# Mutating a nanobody against ribonuclease VapC

The target is the bacterial ribonuclease VapC: MQSVLVDTSVWIDYFGGGARSAALETLIDDNLIVTNELILAELLPYLKIRRQLTVISLLETVRRLPLLIDWQDIIAMQIRCLRSGANGVGIPDLVIAQNALSGAGAIYSLDKHFQLIKRVCPRLVLFA

The starting nanobody, numbered sequentially along its chain: EVQLVESGGGLVQAGGSLRLSCVASGIDVEDGLLAWYRQPPGNERDWVATIFASYIGYADSVKGRFTVSRDNAKNTLYLQMNSLEPEDTATYYCWDVGSQIWGQGTLVTVSS

Folding the sequences together gives this model.
């Protein structure tokens, strides 16, 4: 049984009732989801300003992978992305991918950048 | 108290365009987690699009044809609908996720 790192895009779709996050409910029920501080930093500020207490409480109970960044590996990954023509991949995407590779079984994301990252990091598993 | 009022619906021929508005009070659309839904006649409400901060997501059926935007000065959420098809006929609603408040809806009818 492998954990799934759920990124910001899936959470936003889920809160808005969208169809692309349909698997998230099952993953939550099975206790398979994880997050990290980067993903939470992207979500929590707006939710707290809007006082979305139930949503905040859910996010704060999700298990957190330690966000330990190997910056030399991030640099190497970006070099491989640039050499392969994947020029739109940002550093936050690479940090999330590295976190998934080291601490999760898969990443669940609606962002196409992770498909690009997988081309240079074949070990990255994308939740389907 | 949160209130959402949709407008801009009407009758349009296939291939045409409409822009829907959702005027908000009690919340700021700039910071909101907001969605557009539609309810075709005799059917359940279907998700259309969600906006939060810089994120905008679209249902596959409308991607490339519909665009969500905000006018923060008017506290208004927009749905620009292009290349309309008869299947887009529905009552369109905006929804504030945080308060769980829906607007009253605006009817869009696309004729062939």
């Amino acid at each position: 049984m492998q954990s799934v790192l759920v990124d910001t895009s899936v959470w936003i779709d889920y809160f808005g009732g969208g169809a692309r996050s349909a698997a998230l409910e099952t993953l939550i029920d099975d206790n398979l989801i994880v997050t990290n501080e980067l993903i939470l930093a992207e979500l929590l500020p707006y939710l707290k300003i809007r006082r979305q207490l139930t949503v905040i409480s859910l996010l704060e109970t999700v298990r957190r992978l330690p966000l330990l960044i190997d910056w030399q590996d991030i640099i190497a990954m970006q070099i491989r992305c640039l050499r392969s023509g994947a020029n739109g991949v940002g550093i936050p995407d690479l940090v999330i991918a590295q976190n998934a590779l080291s601490g999760a079984g898969a990443i669940y994301s609606l962002d196409k950048h992770f498909q690009l990252i997988k081309r240079v990091c074949p070990r990255l598993v994308l939740f389907a | 108290e949160v209130q959402l009022v949709e407008s801009g619906g009407g009758l349009v021929q296939a291939g045409g365009s409409l822009r829907l508005s959702c005027v908000a009070s009690g919340i700021d659309v700039e910071d909101g987690l907001l969605a557009w839904y539609r309810q075709p006649p005799g059917n359940e409400r279907d998700w259309v699009a969600t906006i939060f901060a810089s994120y905008i997501g679209y249902a596959d059926s409308v991607k490339g044809r519909f665009t969500v935007s905000r006018d923060n000065a008017k506290n208004t959420l927009y749905l620009q609908m292009n290349s309309l098809e008869p299947e887009d006929t529905a009552t369109y609603y905006c929804w504030d996720v945080g308060s769980q408040i829906w607007g009253q809806g605006t009817l869009v009818t696309v004729s062939s």

All structures and binding outcomes here are computer predictions, not measurements.

## Step 1: F52I

The binder's F52, in CDR2, has no dependable contacts, because the starting design cannot be placed reliably on the target. The F52I variant's predicted affinity sinks below that of the start, which remains the running best. The placement is still uncertain, so contacts cannot explain the drop.

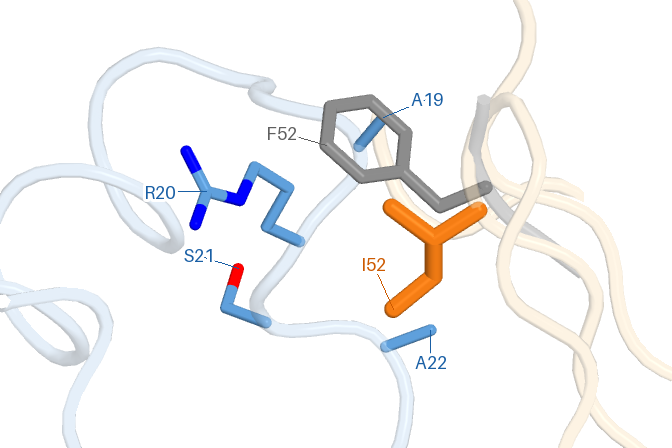
F52I near target A19, R20, S21 and A22, with the old binder laid onto the new pose (old side chain gray, new one orange, target residues blue). Each close-up shows one of several predicted models, with close polar atoms joined by dashes; the description keeps to bonds found in a majority of the models.

## Step 2: W95Y

The binder's W95, in CDR3, likewise has no known partner. My guess from the prediction is that W95Y weakens binding, and it is set aside. No trustworthy pose emerges to show why.

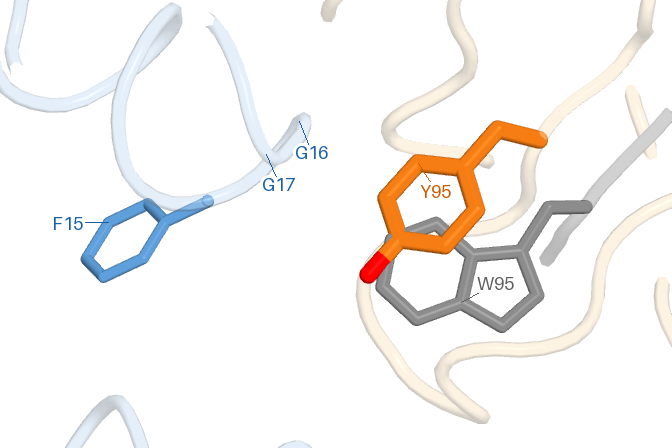
W95Y near target F15, G16 and G17.

## Step 3: D28Q

The binder's D28, in CDR1, also lacks assignable contacts. With D28Q, the computed affinity stays about where it was. Removing the charge does not settle the pose, and the start remains the running best.

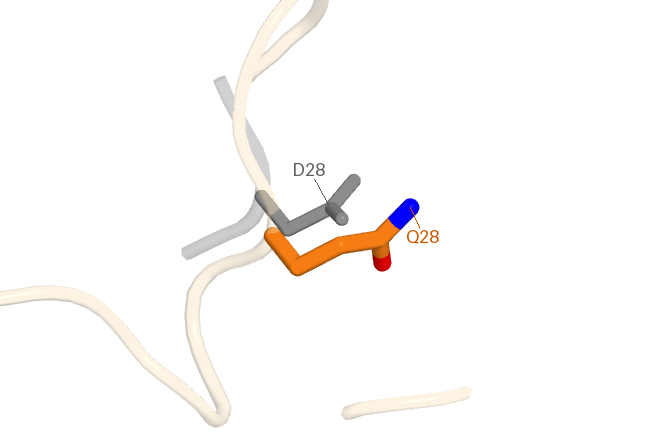
D28Q, with no target residue close enough to draw.

## Step 4: A53L

The binder's A53 is a small CDR2 residue with no established contacts. The A53L variant's predicted affinity rises, making it the running best. A credible pose appears, with L53 grazing target E42. The larger hydrophobic side chain may help seat CDR2, though so light a contact hardly explains the gain.

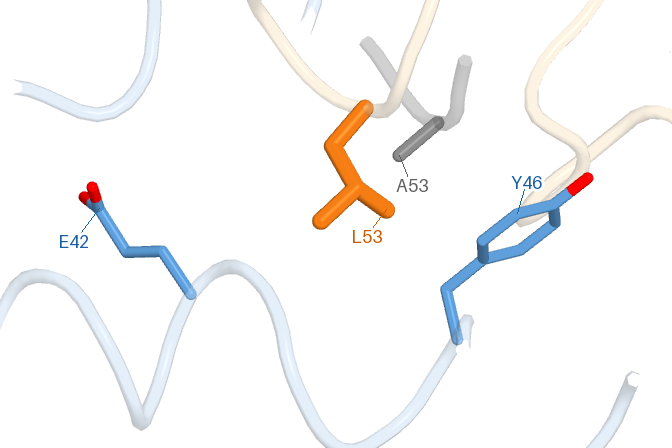
A53L near target E42 and Y46.

## Step 5: Y55L

The binder's Y55, in CDR2, rests against target T8, S9, I12 and E42 and hydrogen-bonds to E42. My guess is that Y55L greatly weakens binding, so tyrosine stays. The pose becomes unreliable, probably because leucine offers neither the broad ring nor the hydroxyl suited to this partly polar patch.

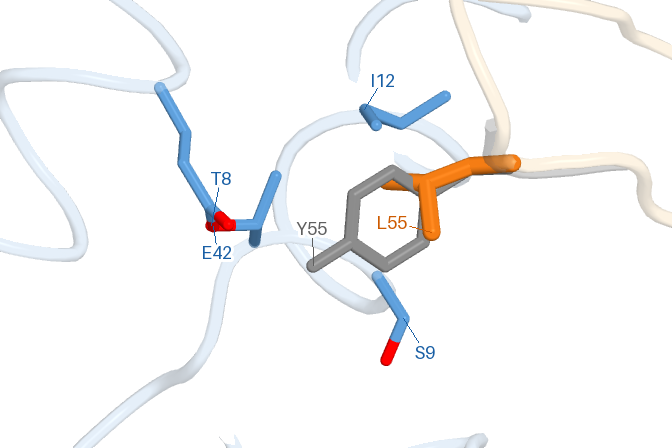
Y55L laid onto the earlier design's pose, near target T8, S9, I12 and E42.

## Step 6: F52I

With L53 in place, the binder's F52 lies against target I12 and Y46. With F52I, the predicted affinity falls sharply, and the mutation is dropped. The binder loses its defined position. A branched side chain presumably cannot cover these helical residues as a flat ring does.

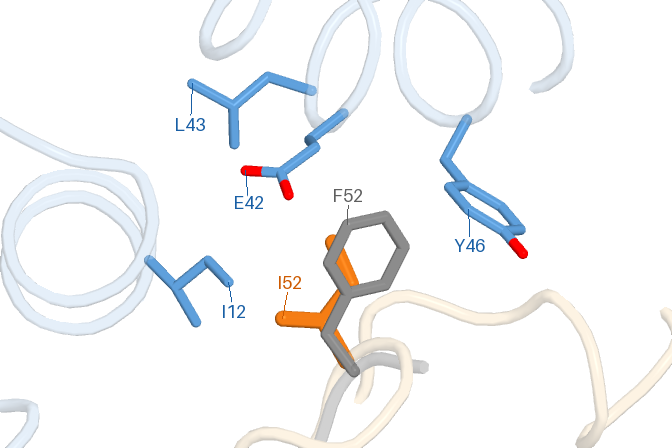
F52I near target I12, E42, L43 and Y46.

## Step 7: L33F

The binder's L33, in CDR1, contacts target F15 and Y46, with a backbone hydrogen bond to Y46. The L33F variant's affinity probably rises, and it becomes the running best, carrying A53L along. F33 gives up Y46 and sits against target I12 and F15. The ring likely fills this hydrophobic patch better than leucine.

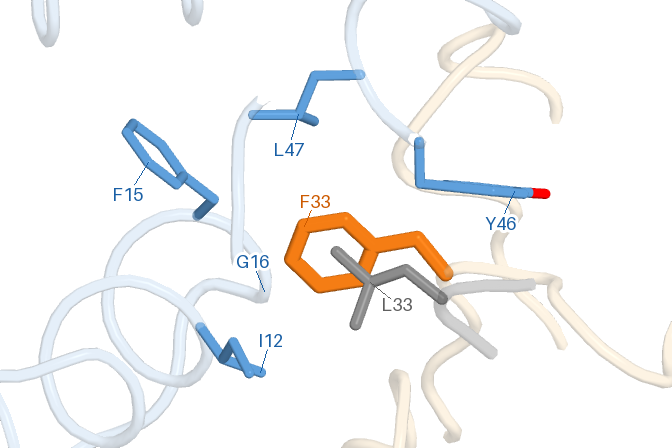
L33F near target I12, F15, G16, Y46 and L47.

## Step 8: Y55A

The binder's Y55 now meets target S9, I12, D13 and L110, hydrogen-bonding to D13. My guess is that Y55A weakens binding severely, so it is discarded. No reliable pose survives, plausibly because a methyl group replaces neither the ring's surface nor its polar tip.

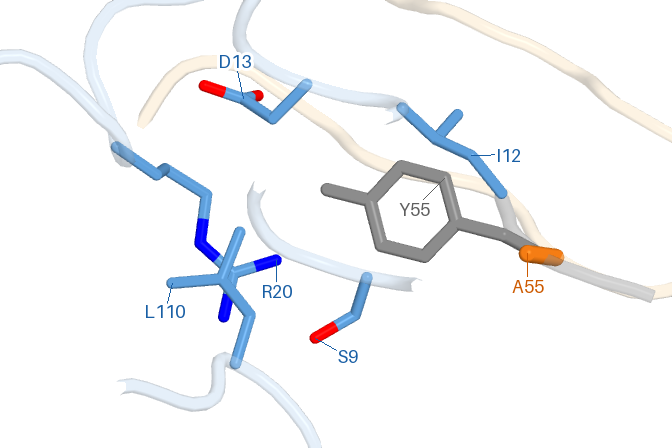
Y55A laid onto the earlier design's pose, near target S9, I12, D13, R20 and L110.

## Step 9: D31G

The binder's D31, in CDR1, leans on target Y46 and forms a backbone hydrogen bond with it. With D31G, the modelled affinity falls, and aspartate is retained. G31 only brushes Y46, and the hydrogen bond is gone. Glycine removes contact surface and may also loosen the loop.

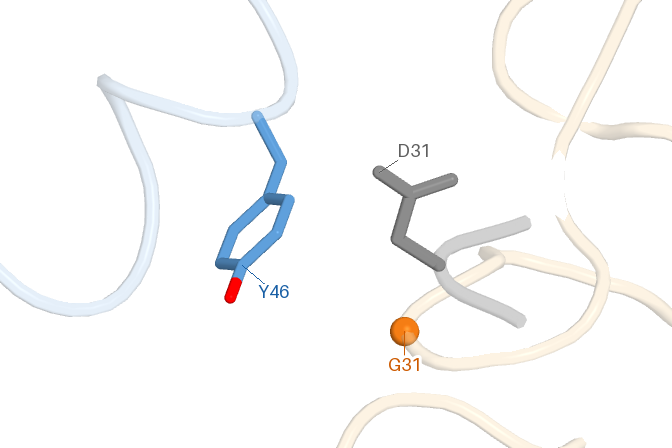
D31G near target Y46.

## Step 10: G98I

The binder's G98, in CDR3, makes a backbone hydrogen bond to target Q52. The G98I variant's affinity probably stays level with the running best, which is kept. I98 preserves the bond and adds contact with target R50 and Q52. Covering these polar residues with a hydrophobic group apparently earns little.

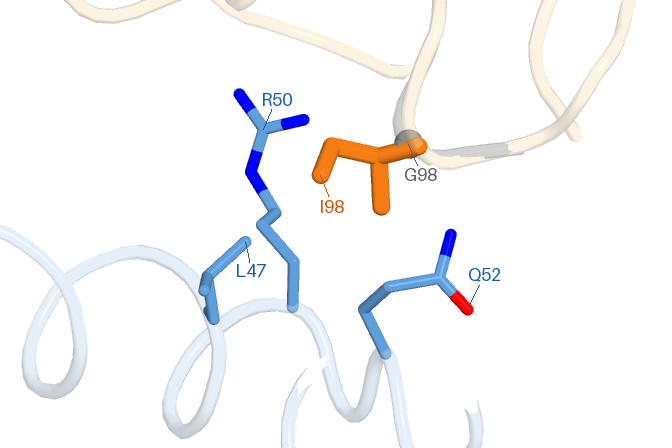
G98I near target L47, R50 and Q52.

## Step 11: V97N

The binder's V97, in CDR3, nestles against target F15. My guess is that V97N weakens binding considerably, so valine remains. The placement turns uncertain, likely because a polar amide is a poor partner for a nonpolar ring.

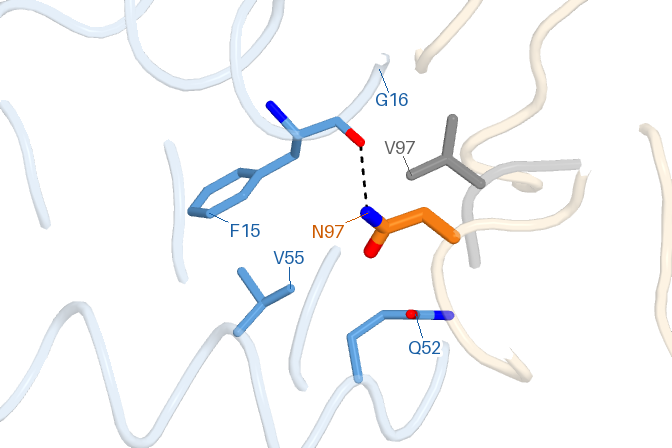
V97N near target F15, G16, Q52 and V55.

## Step 12: G98E

This mutation puts an acid at the binder's G98, which has the backbone bond to target Q52. With G98E, the expected affinity falls steeply, and glycine stays. The pose is no longer dependable. Since isoleucine is tolerated, charge is a likelier cause than bulk, although the contacts do not show why.

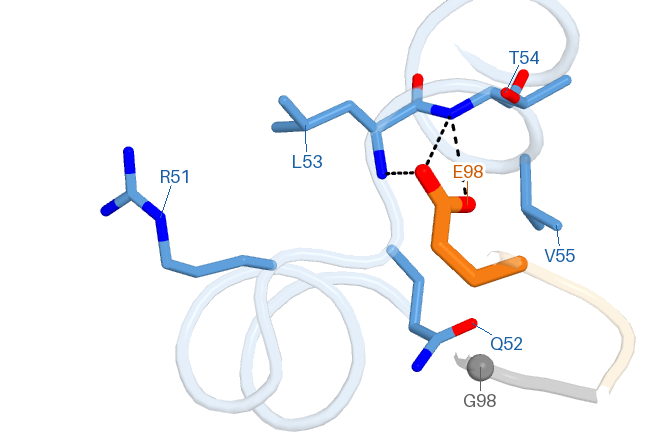
G98E near target R51, Q52, L53, T54 and V55.

## Step 13: W95I

The binder's W95 now lies over target G16. The W95I variant's affinity probably sinks far below the running best, so it is not adopted. The model cannot place it securely. Glycine leaves the target backbone exposed, which tryptophan's wide face may cover better than either isoleucine or the tyrosine tried earlier.

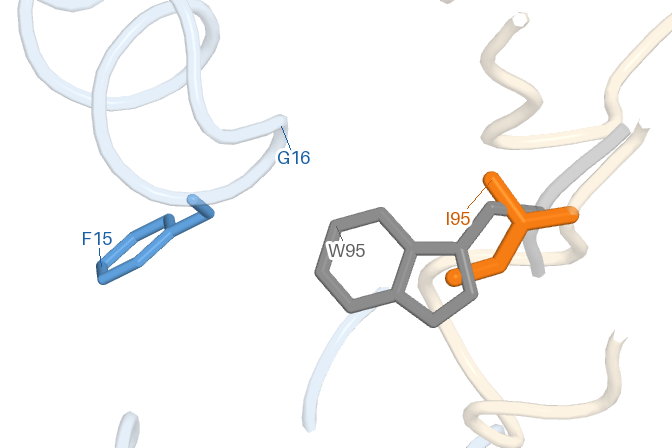
W95I near target F15 and G16.

## Step 14: V97G

This mutation removes the side chain of the binder's V97, a partner of target F15. My guess is that V97G weakens binding greatly, and it is left behind. As with asparagine, the pose becomes doubtful, suggesting that F15 needs a hydrophobic neighbour here.

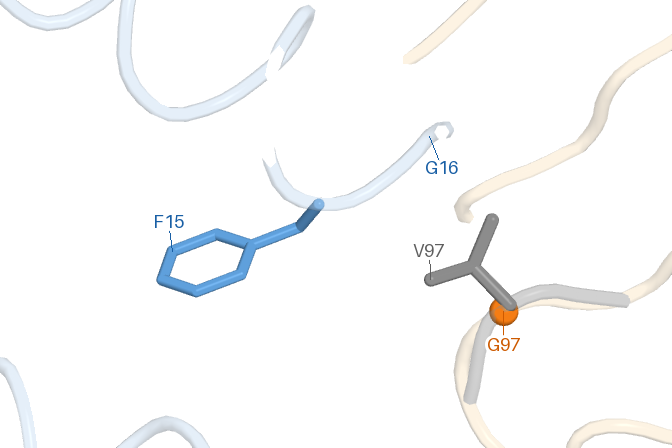
V97G laid onto the earlier design's pose, near target F15 and G16.

## Step 15: Y58S

The binder's Y58, in CDR2, only skims target R20. With Y58S, the predicted affinity stays roughly where it was, and the running best is unchanged. S58 makes the same faint contact, so the ring seems to contribute little.

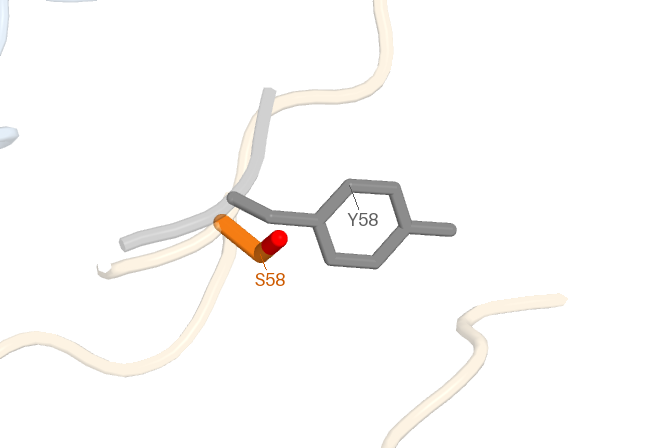
Y58S, with no target residue close enough to draw.

## Step 16: Y55T

The binder's Y55 still contacts target S9, I12, D13 and L110, with its hydrogen bond to D13. The Y55T variant's affinity probably sinks far below the running best, so tyrosine stays. Again the pose is unreliable. Threonine has a hydroxyl but, like leucine and alanine, presumably lacks the necessary reach and flat surface.

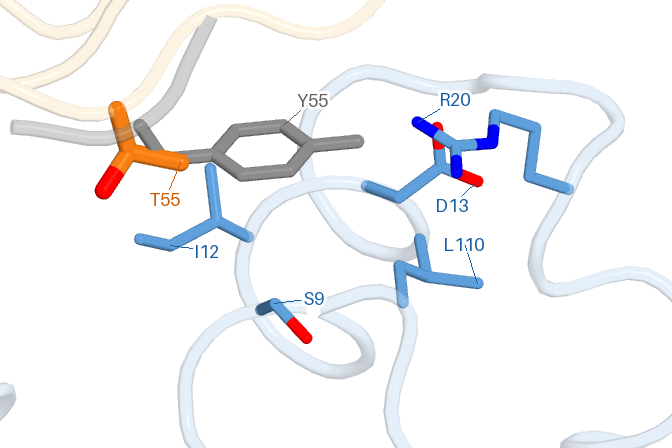
Y55T laid onto the earlier design's pose, near target S9, I12, D13, R20 and L110.

## Step 17: F33W

The binder's F33 sits against target I12 and F15. My guess is that F33W weakens binding, so phenylalanine is kept. W33 retains both partners, reaches target L47 and hydrogen-bonds to the backbone of I12. These additions do not explain a loss; perhaps tryptophan slightly overfills a space that leucine underfills.

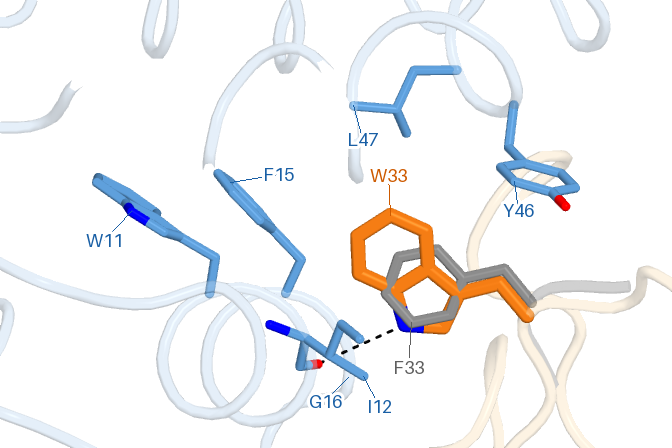
F33W near target W11, I12, F15, G16, Y46 and L47.

## Step 18: G57I

The binder's G57, in CDR2, has only a glancing contact with target R20. With G57I, the predicted affinity rises substantially, giving a new running best. I57 fits against target I12, D13, R20 and L110, probably filling space that glycine leaves empty. The binder's Y55 shifts too, giving up L110 and its hydrogen bond to D13 while regaining T8 and E42, including the bond to E42.

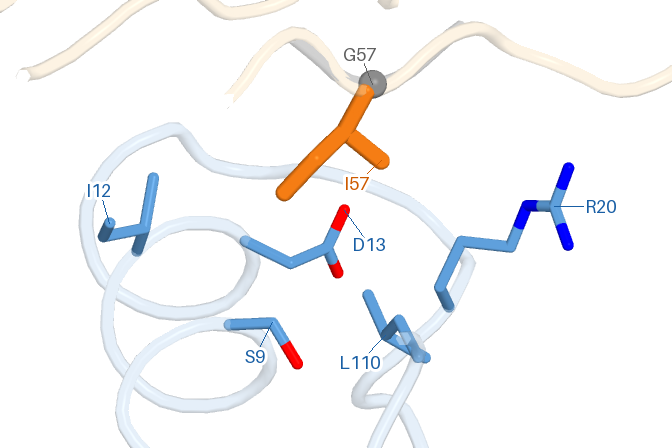
G57I near target S9, I12, D13, R20 and L110.

## What the predictions favor against VapC

The best design overall combines L33F+A53L+G57I: EVQLVESGGGLVQAGGSLRLSCVASGIDVEDGFLAWYRQPPGNERDWVATIFLSYIIYADSVKGRFTVSRDNAKNTLYLQMNSLEPEDTATYYCWDVGSQIWGQGTLVTVSS

It is predicted to bind far better than the start, though its modelled interface is only moderately certain.

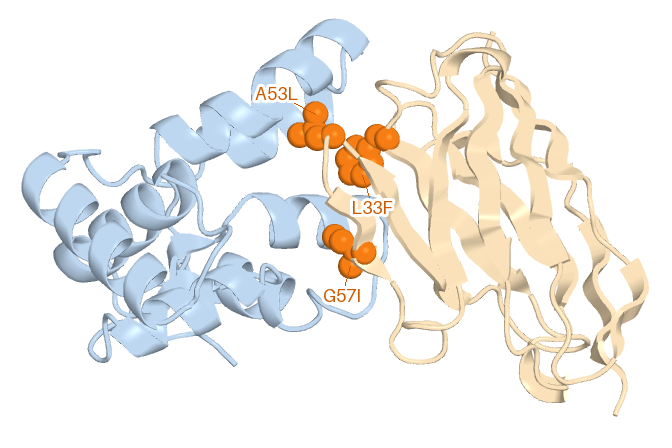
The whole final complex, with the target pale blue, the binder pale orange and side chains that differ from the start as orange spheres.

The predictions favor hydrophobic cover for the target's helical I12, F15 and Y46. On the binder, that means phenylalanine at 33 and 52, isoleucine at 57, valine at 97, and leucine at 53, which ends up against Y46. Tryptophan at 95 suits the target's G16. Tyrosine at 55 supplies both a ring and a hydrogen bond to a target acid.

Polar contacts surround this core. The binder's D31 rests on target Y46 and makes a backbone hydrogen bond with R50, while binder positions 58 and 98 make backbone bonds with target R20 and Q52. In the framework, untested by mutation, Y37 bonds to the backbone of target G16, W47 covers the target loop from G17 to R20, and D60 forms a salt bridge with R20. The binder's K63 lies near the like charges of target R20 and K112, a possible liability.

Binder positions 28 and 58 appear tolerant, though 28 was tested only before a pose emerged, and 98 accepts isoleucine without benefit. The predictions argue against shrinking the aromatics at 52, 55 or 95, enlarging 33 to tryptophan, placing glycine at 31, glycine or asparagine at 97, or glutamate at 98.